A tryptophan, set in a helix among aliphatic side chains, marks the binding site on UPF0215 protein DRO01_01675 from a Thermoproteota archaeon. The binder is a 123-residue nanobody.

Target sequence: MLRMGALKAGARALGVDDCPFVRGEDERTWLIGVLMRGGVVEKVLTTDVRVDGSDATQAVVSMHDEAGKEARVIFTHGTVVAGFNPLNLREIRERTGAPVVAVLERPPRWELVRRAMISHGLDENLRVLEENPPYAPVATPRGEIFCASVGLDRIELWEVVTRWQMESKIPEPLRLADLIGRSVVRLARRTL

Starting nanobody: QVQLQESGGGLVQAGGSLRLSCTTSGLTPSVTVISWFRQAPGEEREFVGAISRYGGNTDYADSVKGRFTISRDNAKNTFYLQMNSLKTEDTAVYYCAALEVGVRRPFDPNEYWGQGTQVTVSS

Structure prediction before any mutation:
Amino acid sequence: MLRMGALKAGARALGVDDCPFVRGEDERTWLIGVLMRGGVVEKVLTTDVRVDGSDATQAVVSMHDEAGKEARVIFTHGTVVAGFNPLNLREIRERTGAPVVAVLERPPRWELVRRAMISHGLDENLRVLEENPPYAPVATPRGEIFCASVGLDRIELWEVVTRWQMESKIPEPLRLADLIGRSVVRLARRTL
Amino acid sequence: QVQLQESGGGLVQAGGSLRLSCTTSGLTPSVTVISWFRQAPGEEREFVGAISRYGGNTDYADSVKGRFTISRDNAKNTFYLQMNSLKTEDTAVYYCAALEVGVRRPFDPNEYWGQGTQVTVSS
């Protein structure tokens, strides 16, 4: 059981988000991982994934390993990265031992997402995406967010999310992963 | 700034054909799907078909499969709905729509709609 053990003093969280990319031009993009202990960033990790591919789950597992297997919770920005490259939250939990919390600021527009994925021939990716737990609202002091999670009950989910809310209603490892990812892409595309 | 303009609607006899056009401007790379919908008086808006922007895949509602075809002309930034073997039940206002799937918010796509064009199929 992960209840109070995940929230011990010194517990670490890994936040994972993708970098910006241009549809129709980019075949790959990067994931940024931010490992935090409390308010302290301990590591920033990078790996690449295919836009609309099927390698995101493995990439997150590998990132957790590169972070020293110390994260007691993994936050992701939604259940897809790099366009429609889906995360299998249960597989990540099984292979890392860490609970996984996928976070959205707004409720998912499923009918539109399904139409987009089917229209692009991404039916298998959609199947993987739909096998995740449903998103549910989580009311926090900083505002309402929507989470799909594995390895936590409702009370544990609320405690984990609110523990890392610092600058916004988005958990800080995710906020920093987004911020860093924007800068990394800008730098990587500059001419020498 | 995405704009869609339908044209080509009108009156046609049952069994006839008609081609609608959807002229687009301001499409960003994140606009991934162009769709056609229709709405008859007193009814809900109904999906007709879609074409993916990258790869050219199409999908159609069962009621129009085999009779309607979506195509595009990239040089003219225009998408077409070819309607054959028209029936009186195809009478509706036809809309084109663009679906923008942002790279940062894939679960909250933006929709853009044209103003619609009337198609009337007489017996």

Every structure here is modelled, and every verdict on binding is a prediction drawn from it, not a measurement. Numbering runs sequentially along each chain and follows no antibody scheme. Edited residues always belong to the binder, and each variant is compared with the template, the best design so far.

## Variant 1: CDR2 and CDR3

In Y54->R + D59->Y + L99->K, the original tyrosine rests on target R23 and G24, the aspartate grazes target I118, and the leucine covers target L112 and A116. Predicted binding drops sharply, and the starting design stays. No reliable pose emerges, so the cause is uncertain, though lysine plausibly suits that nonpolar helix face poorly.

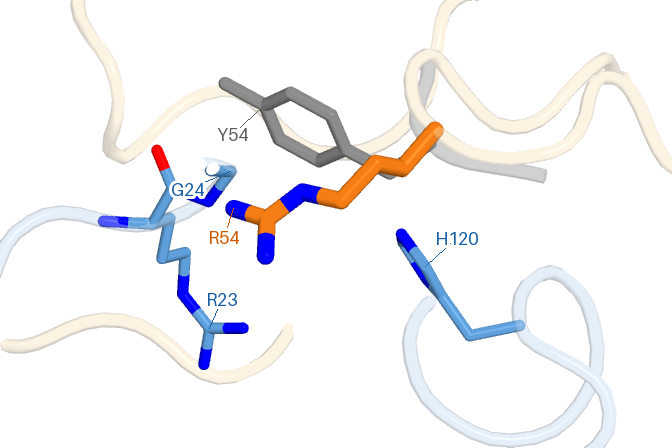
Y54->R is laid onto the earlier pose near target R23, G24 and H120, with the old side chain gray, the new orange and target residues blue. In every panel, a dashed line is a polar contact in that particular model; the text goes by what most predictions agree on, which may be fewer bonds.

## Variant 2: The acidic cluster

S52->N + V101->I + R104->W alters contacts with target S119 and H120, target F84, and the target's acidic cluster of D17, D18 and D178, respectively. The modelled interaction is undermined. N52 and I101 preserve their contacts, but W104 lies against target P20 and R182 without arginine's salt bridges, probably the main cost.

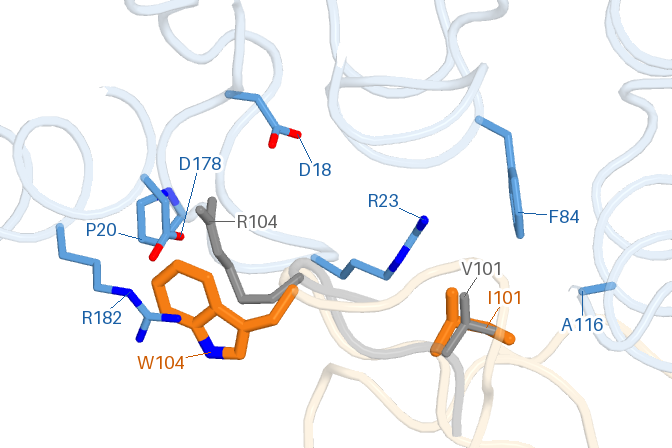
R104->W and V101->I appear with target D18, P20, F84, D178 and R182.

## Variant 3: Along CDR3

V101->H + P106->L + E111->P replaces residues touching target F84, V80, and R109 and L112, respectively. The variant is predicted to fall far short of the template. It finds no dependable pose; removing one proline and adding another may distort the loop.

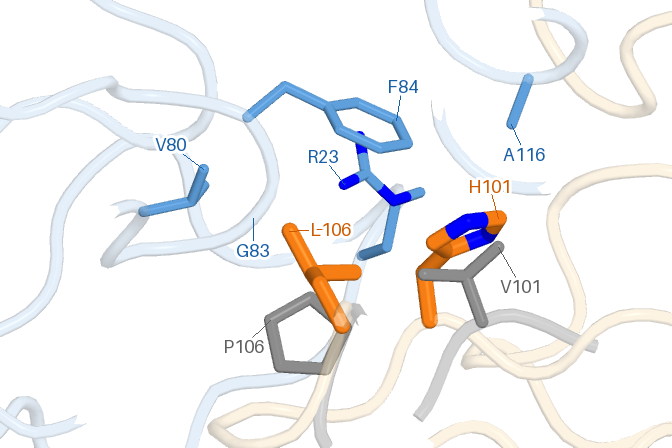
P106->L and V101->H appear with target V80, G83 and F84.

## Variant 4: The pocket

In S52->K + D59->S + F107->L, the first two positions border target I118 to H120, while F107 occupies a pocket lined by target V80, L104, P108, W110 and L129. The variant is likely to bind about as well as the template, which is retained. K52 and S59 make little contact. L107 keeps much of the packing and a backbone hydrogen bond to target R109, suggesting that leucine is an adequate filler.

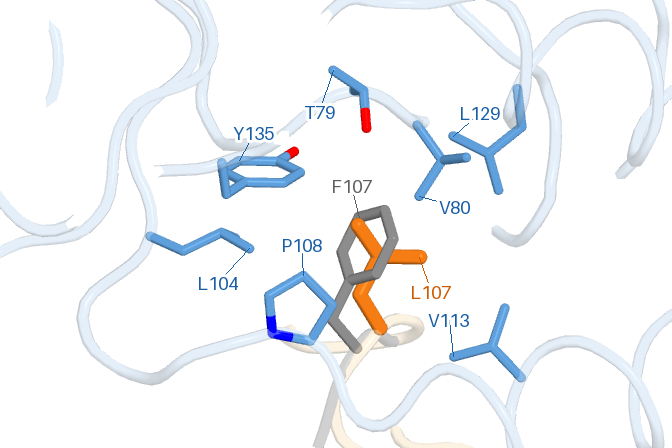
F107->L appears among target V80, L104, P108, V113 and Y135.

## Variant 5: Three neighbors

D108->F + P109->A + N110->T replaces an aspartate paired with target R106 and R109, a proline against target R109, L112 and V113, and an asparagine with no steady partner. The predictions make this a winner, and it becomes the template.

F108 lies across target L104, E105 and R106, A109 hydrogen-bonds through its backbone to target R109, and T110 grazes target L112. Long charged side chains have nonpolar stems, so a ring may suit this surface better than a countercharge, although no edit is tested alone.

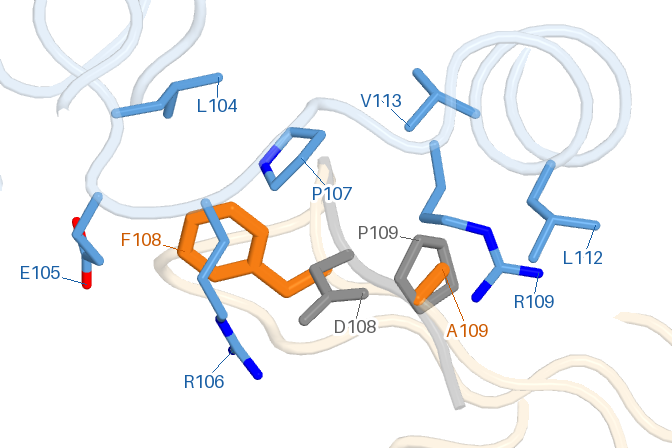
D108->F and P109->A appear with target L104, E105, R106, R109 and L112.

## Variant 6: CDR1 and CDR3

T32->S + F108->W changes a threonine that skims target R23 and H120, along with the newly placed phenylalanine. In the model it looks like a worse binder. W108 misses target L104, and binder V103 loses a backbone hydrogen bond to target G83, so the larger ring may shift the loop.

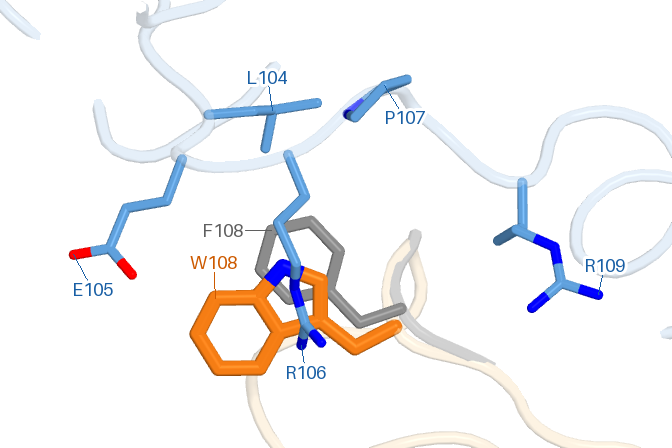
F108->W appears beside target L104, E105 and R106.

## Variant 7: Two tyrosines

In S35->Y + P106->V + F107->Y, the serine brushes target R115, the proline meets target V80 and F84, and the phenylalanine fills the pocket. Computed binding drops steeply. Y107 hydrogen-bonds to target T79 and V80 but leaves V113, L129 and Y135, while Y35 displaces binder F37 from target R115. The new polar bonds may not repay the lost packing.

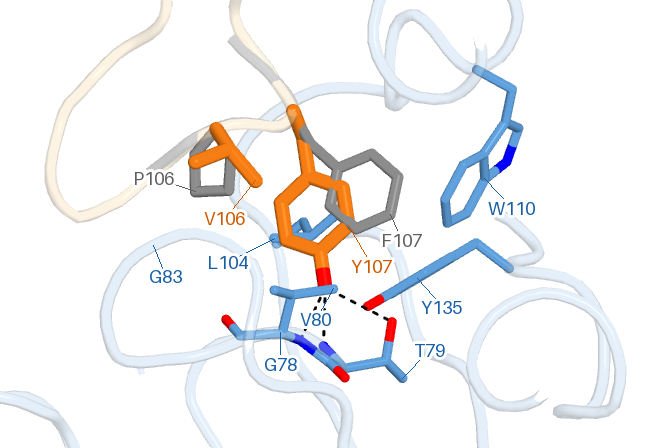
F107->Y and P106->V appear with target T79, V80, G83, W110 and Y135.

## Variant 8: Two prolines

V103->P + F107->L + A109->P changes the pocket residue, a valine touching target F21 and G83, and an alanine touching target R109 and L112. The predicted interaction is essentially undisturbed, and the template stands. P103 still meets target F21, P109 reaches target V113, and L107 stays in the pocket, consistent with an even exchange of nonpolar contacts.

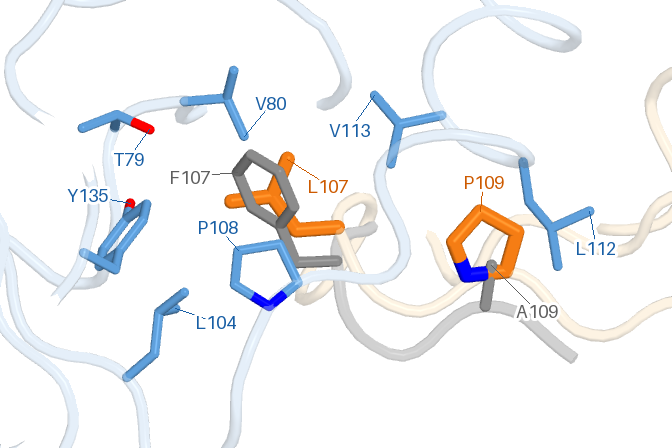
F107->L and A109->P appear with target V80, L104, L112 and V113.

## Variant 9: Polar side chains

Before S52->T + V103->E + E111->D, the serine touches target H120, the valine touches target F21, and the glutamate pairs with target R115. The variant roughly matches the template in predicted binding and is not adopted. All these contacts survive, as does the backbone bond from position 103 to target G83, which may explain that position's tolerance.

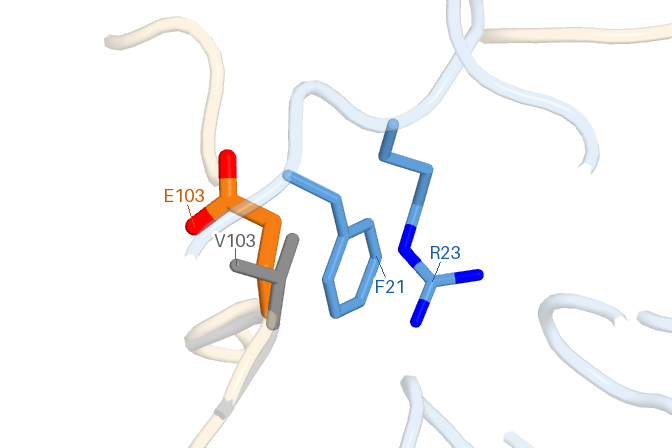
V103->E appears beside target F21 and R23.

## Variant 10: A charge reversal

L99->Q + R104->D + F108->Y alters the leucine on target L112 and A116, the arginine in the acidic cluster, and the ring on target L104 to R106. The variant is expected to bind far less avidly. Y108 keeps its packing and Q99 loses target A116, while D104 faces target D18 and D178. Repulsion in place of salt bridges is the likeliest cause.

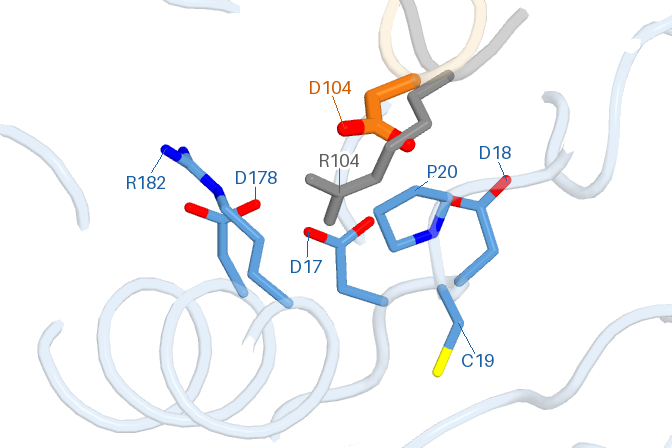
R104->D appears with target D17, D18, D178 and R182.

## Variant 11: The paired phenylalanines

V103->P + F107->L + F108->N changes the valine on target F21, the pocket residue, and the ring on target L104 to R106. The predictions count it a loser. P103 and L107 remain engaged, but N108 only skims the target. Since variant 8 tolerates the first two edits, albeit with P109, suspicion falls on asparagine.

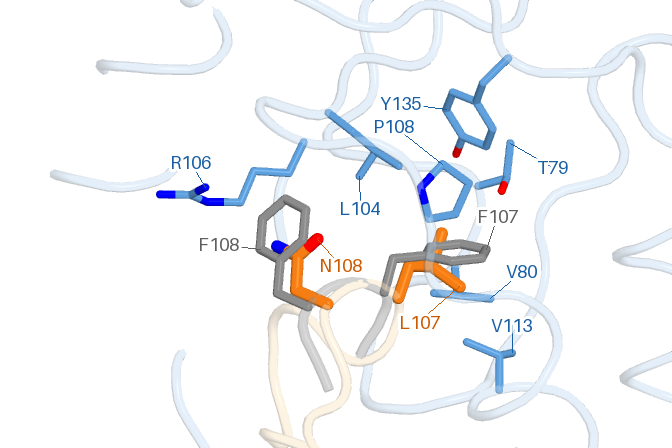
F107->L and F108->N appear with target V80, L104, R106 and Y135.

## Variant 12: Two isoleucines

S52->N + V103->I + P106->I replaces residues resting on target H120, F21, and V80 and F84, respectively. The modelled variant looks weaker than the template. Yet I103 adds target P20, and I106 adds target G83 and V113. The contacts do not explain the result; proline may help hold the loop's shape.

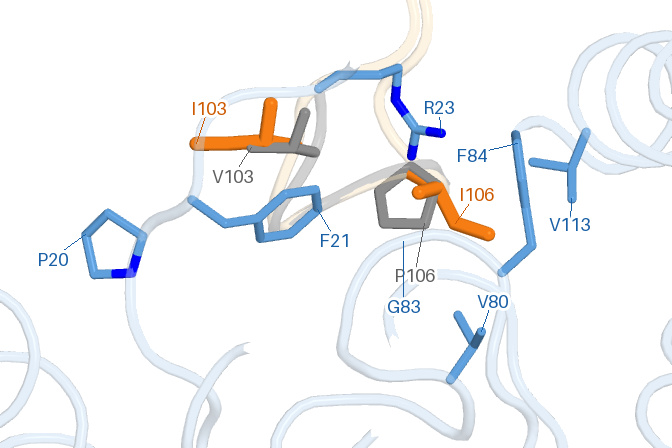
V103->I and P106->I appear with target P20, F21, V80, F84 and V113.

## Variant 13: The second arginine

In Y54->K + R105->V + F108->V, the tyrosine touches target R23 and G24, and the phenylalanine covers target L104 to R106. In this template, binder R105 also bridges to the acidic cluster and hydrogen-bonds to target H77. Predicted binding falls sharply. V105 keeps only packing against target H77, V108 only target R106, and K54 makes glancing contact. Losses of charge pairing and coverage probably combine.

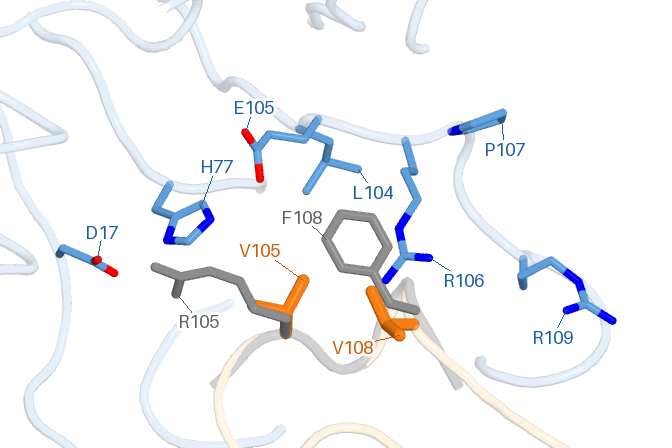
R105->V and F108->V appear with target D17, H77, L104 and R106.

## Variant 14: Positions 59 and 103

D59->I + V103->P replaces an aspartate that hardly reaches target I118 and the valine against target F21 and G83. The computed interaction is reinforced, and both edits enter the template. I59 settles on target I118 and S119, while P103 preserves valine's contacts. The added nonpolar packing is a plausible reason, though a stiffer loop may contribute.

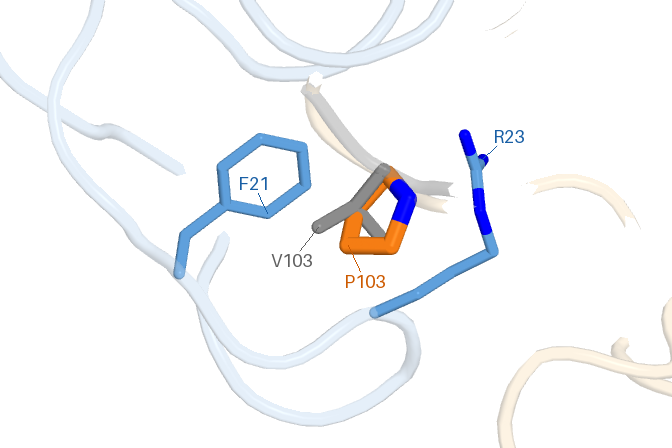
V103->P appears beside target F21 and R23.

## Variant 15: Two tryptophans

I59->V + F107->W + E111->W changes the isoleucine on target I118 and S119, the pocket residue, and the glutamate paired with target R115. The variant is predicted to underperform by a wide margin. V59 and W107 keep the same partners, while W111 lies against target R115 without a salt bridge and binder F37 loses its contact there. Those losses, or crowding in the pocket, may be responsible.

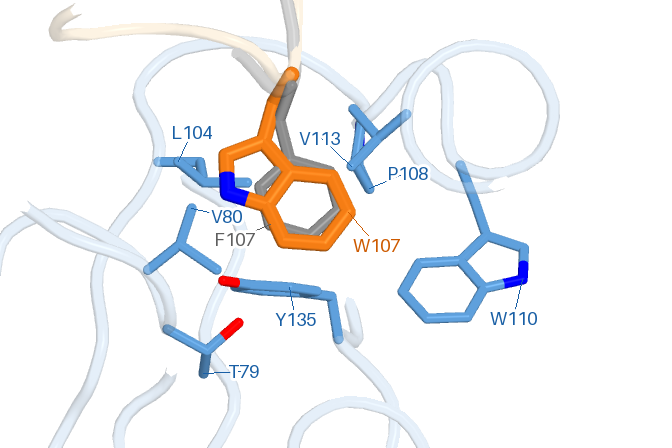
F107->W appears among target V80, L104, W110, V113 and Y135.

## Variant 16: Charges in CDR2

Before S52->E + Y54->R + G102->N, the serine touches target H120, the tyrosine touches target R23, and the glycine has no steady partner. The variant is expected to bind more avidly and becomes the template.

R54 hydrogen-bonds to the backbone of target G24, E52 meets target S119 and H120, and binder T32 gains a hydrogen bond to that histidine. These polar contacts may secure the rim of the site. N102 has no steady contact, and the edits' separate contributions are unresolved.

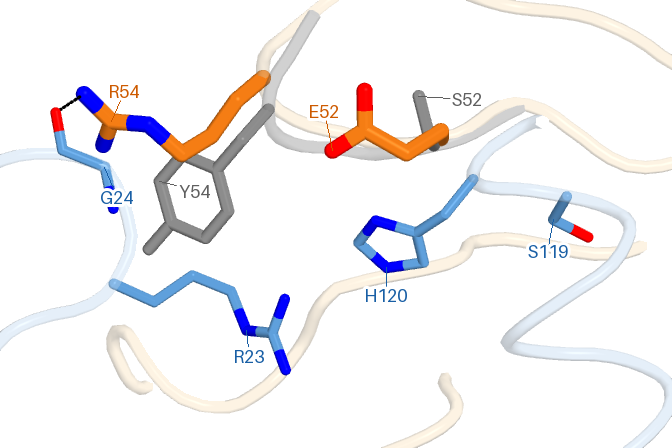
Y54->R and S52->E appear with target R23, G24, S119 and H120.

## Variant 17: Polar rings

N57->A + R104->Y + F107->H replaces an asparagine bonded to the backbone of target S119, an arginine in the acidic cluster, and the pocket residue. The predictions make it a heavy loser. Y104 hydrogen-bonds to target D178 but offers no charge, H107 loses target W110, V113, L129 and Y135, and A57 gives up its hydrogen bond. Each loss may contribute.

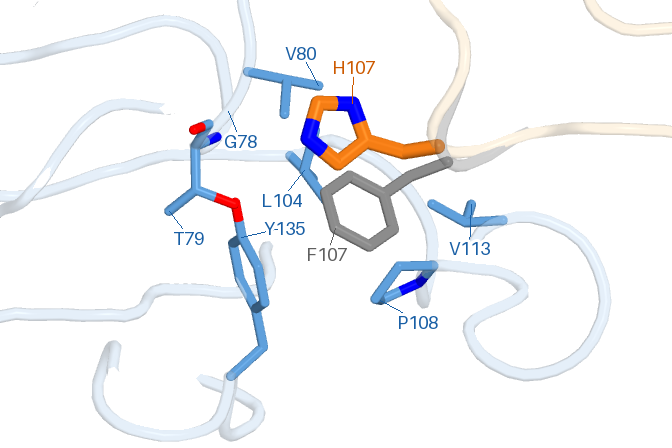
F107->H appears among target G78, T79, V80, L104 and Y135.

## Variant 18: Branched side chains

L99->I + F107->L + F108->V changes the leucine on target L112 and A116, the pocket residue, and the ring on target L104 to R106. In the model it looks like a poorer binder, and the template stays. I99 shifts to target R115, and V108 reaches only target R106. With L107 tolerated earlier, these two edits seem the likelier causes.

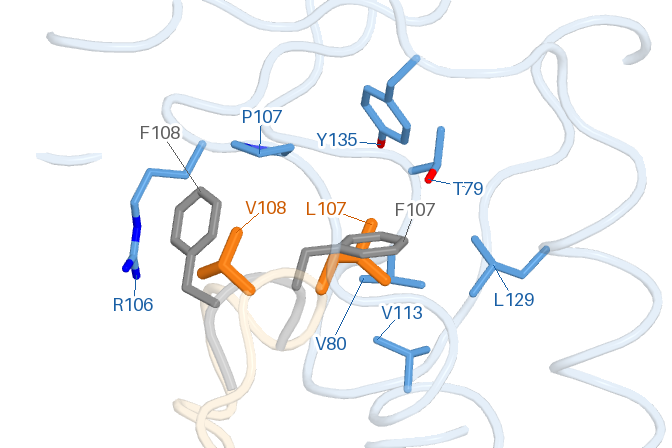
F107->L and F108->V appear with target V80, R106, V113 and Y135.

## What the target asks of a binder

Variant 16 is the best design overall, with a confidently modelled interface and predicted binding far better than that of the start. It carries S52->E + Y54->R + D59->I + G102->N + V103->P + D108->F + P109->A + N110->T.

Final sequence: QVQLQESGGGLVQAGGSLRLSCTTSGLTPSVTVISWFRQAPGEEREFVGAIERRGGNTIYADSVKGRFTISRDNAKNTFYLQMNSLKTEDTAVYYCAALEVNPRRPFFATEYWGQGTQVTVSS

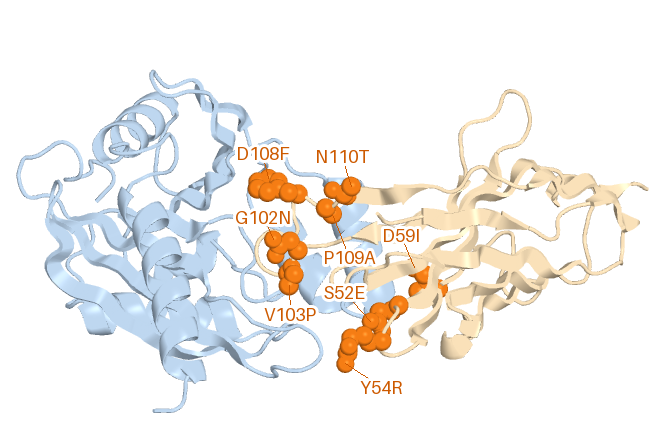
The whole final complex shows the target in pale blue and the binder in pale orange, with side chains that differ from the start as orange spheres.

Because edits come in groups, preferences at single positions are inferences. The predictions favor a CDR3 that sets positive charge beside nonpolar packing. Binder R104 and R105 answer target D17, D18 and D178, while P106 rests on target V80 and F84. Phenylalanine at 107, with leucine a tolerable alternative, fills the pocket at target W110, and phenylalanine at 108 covers target L104 to R106.

Around this core, the predictions favor binder L99 and I59 on nonpolar parts of the target helix, an acid at 111 facing target R115, and the combination of E52 and R54 at the rim with N102. Position 103 accepts valine, proline or glutamate.

They disfavor variants that remove either CDR3 arginine, replace L99 or P106, put tyrosine, histidine or tryptophan at 107, or give position 108 a side chain that no longer reaches target L104.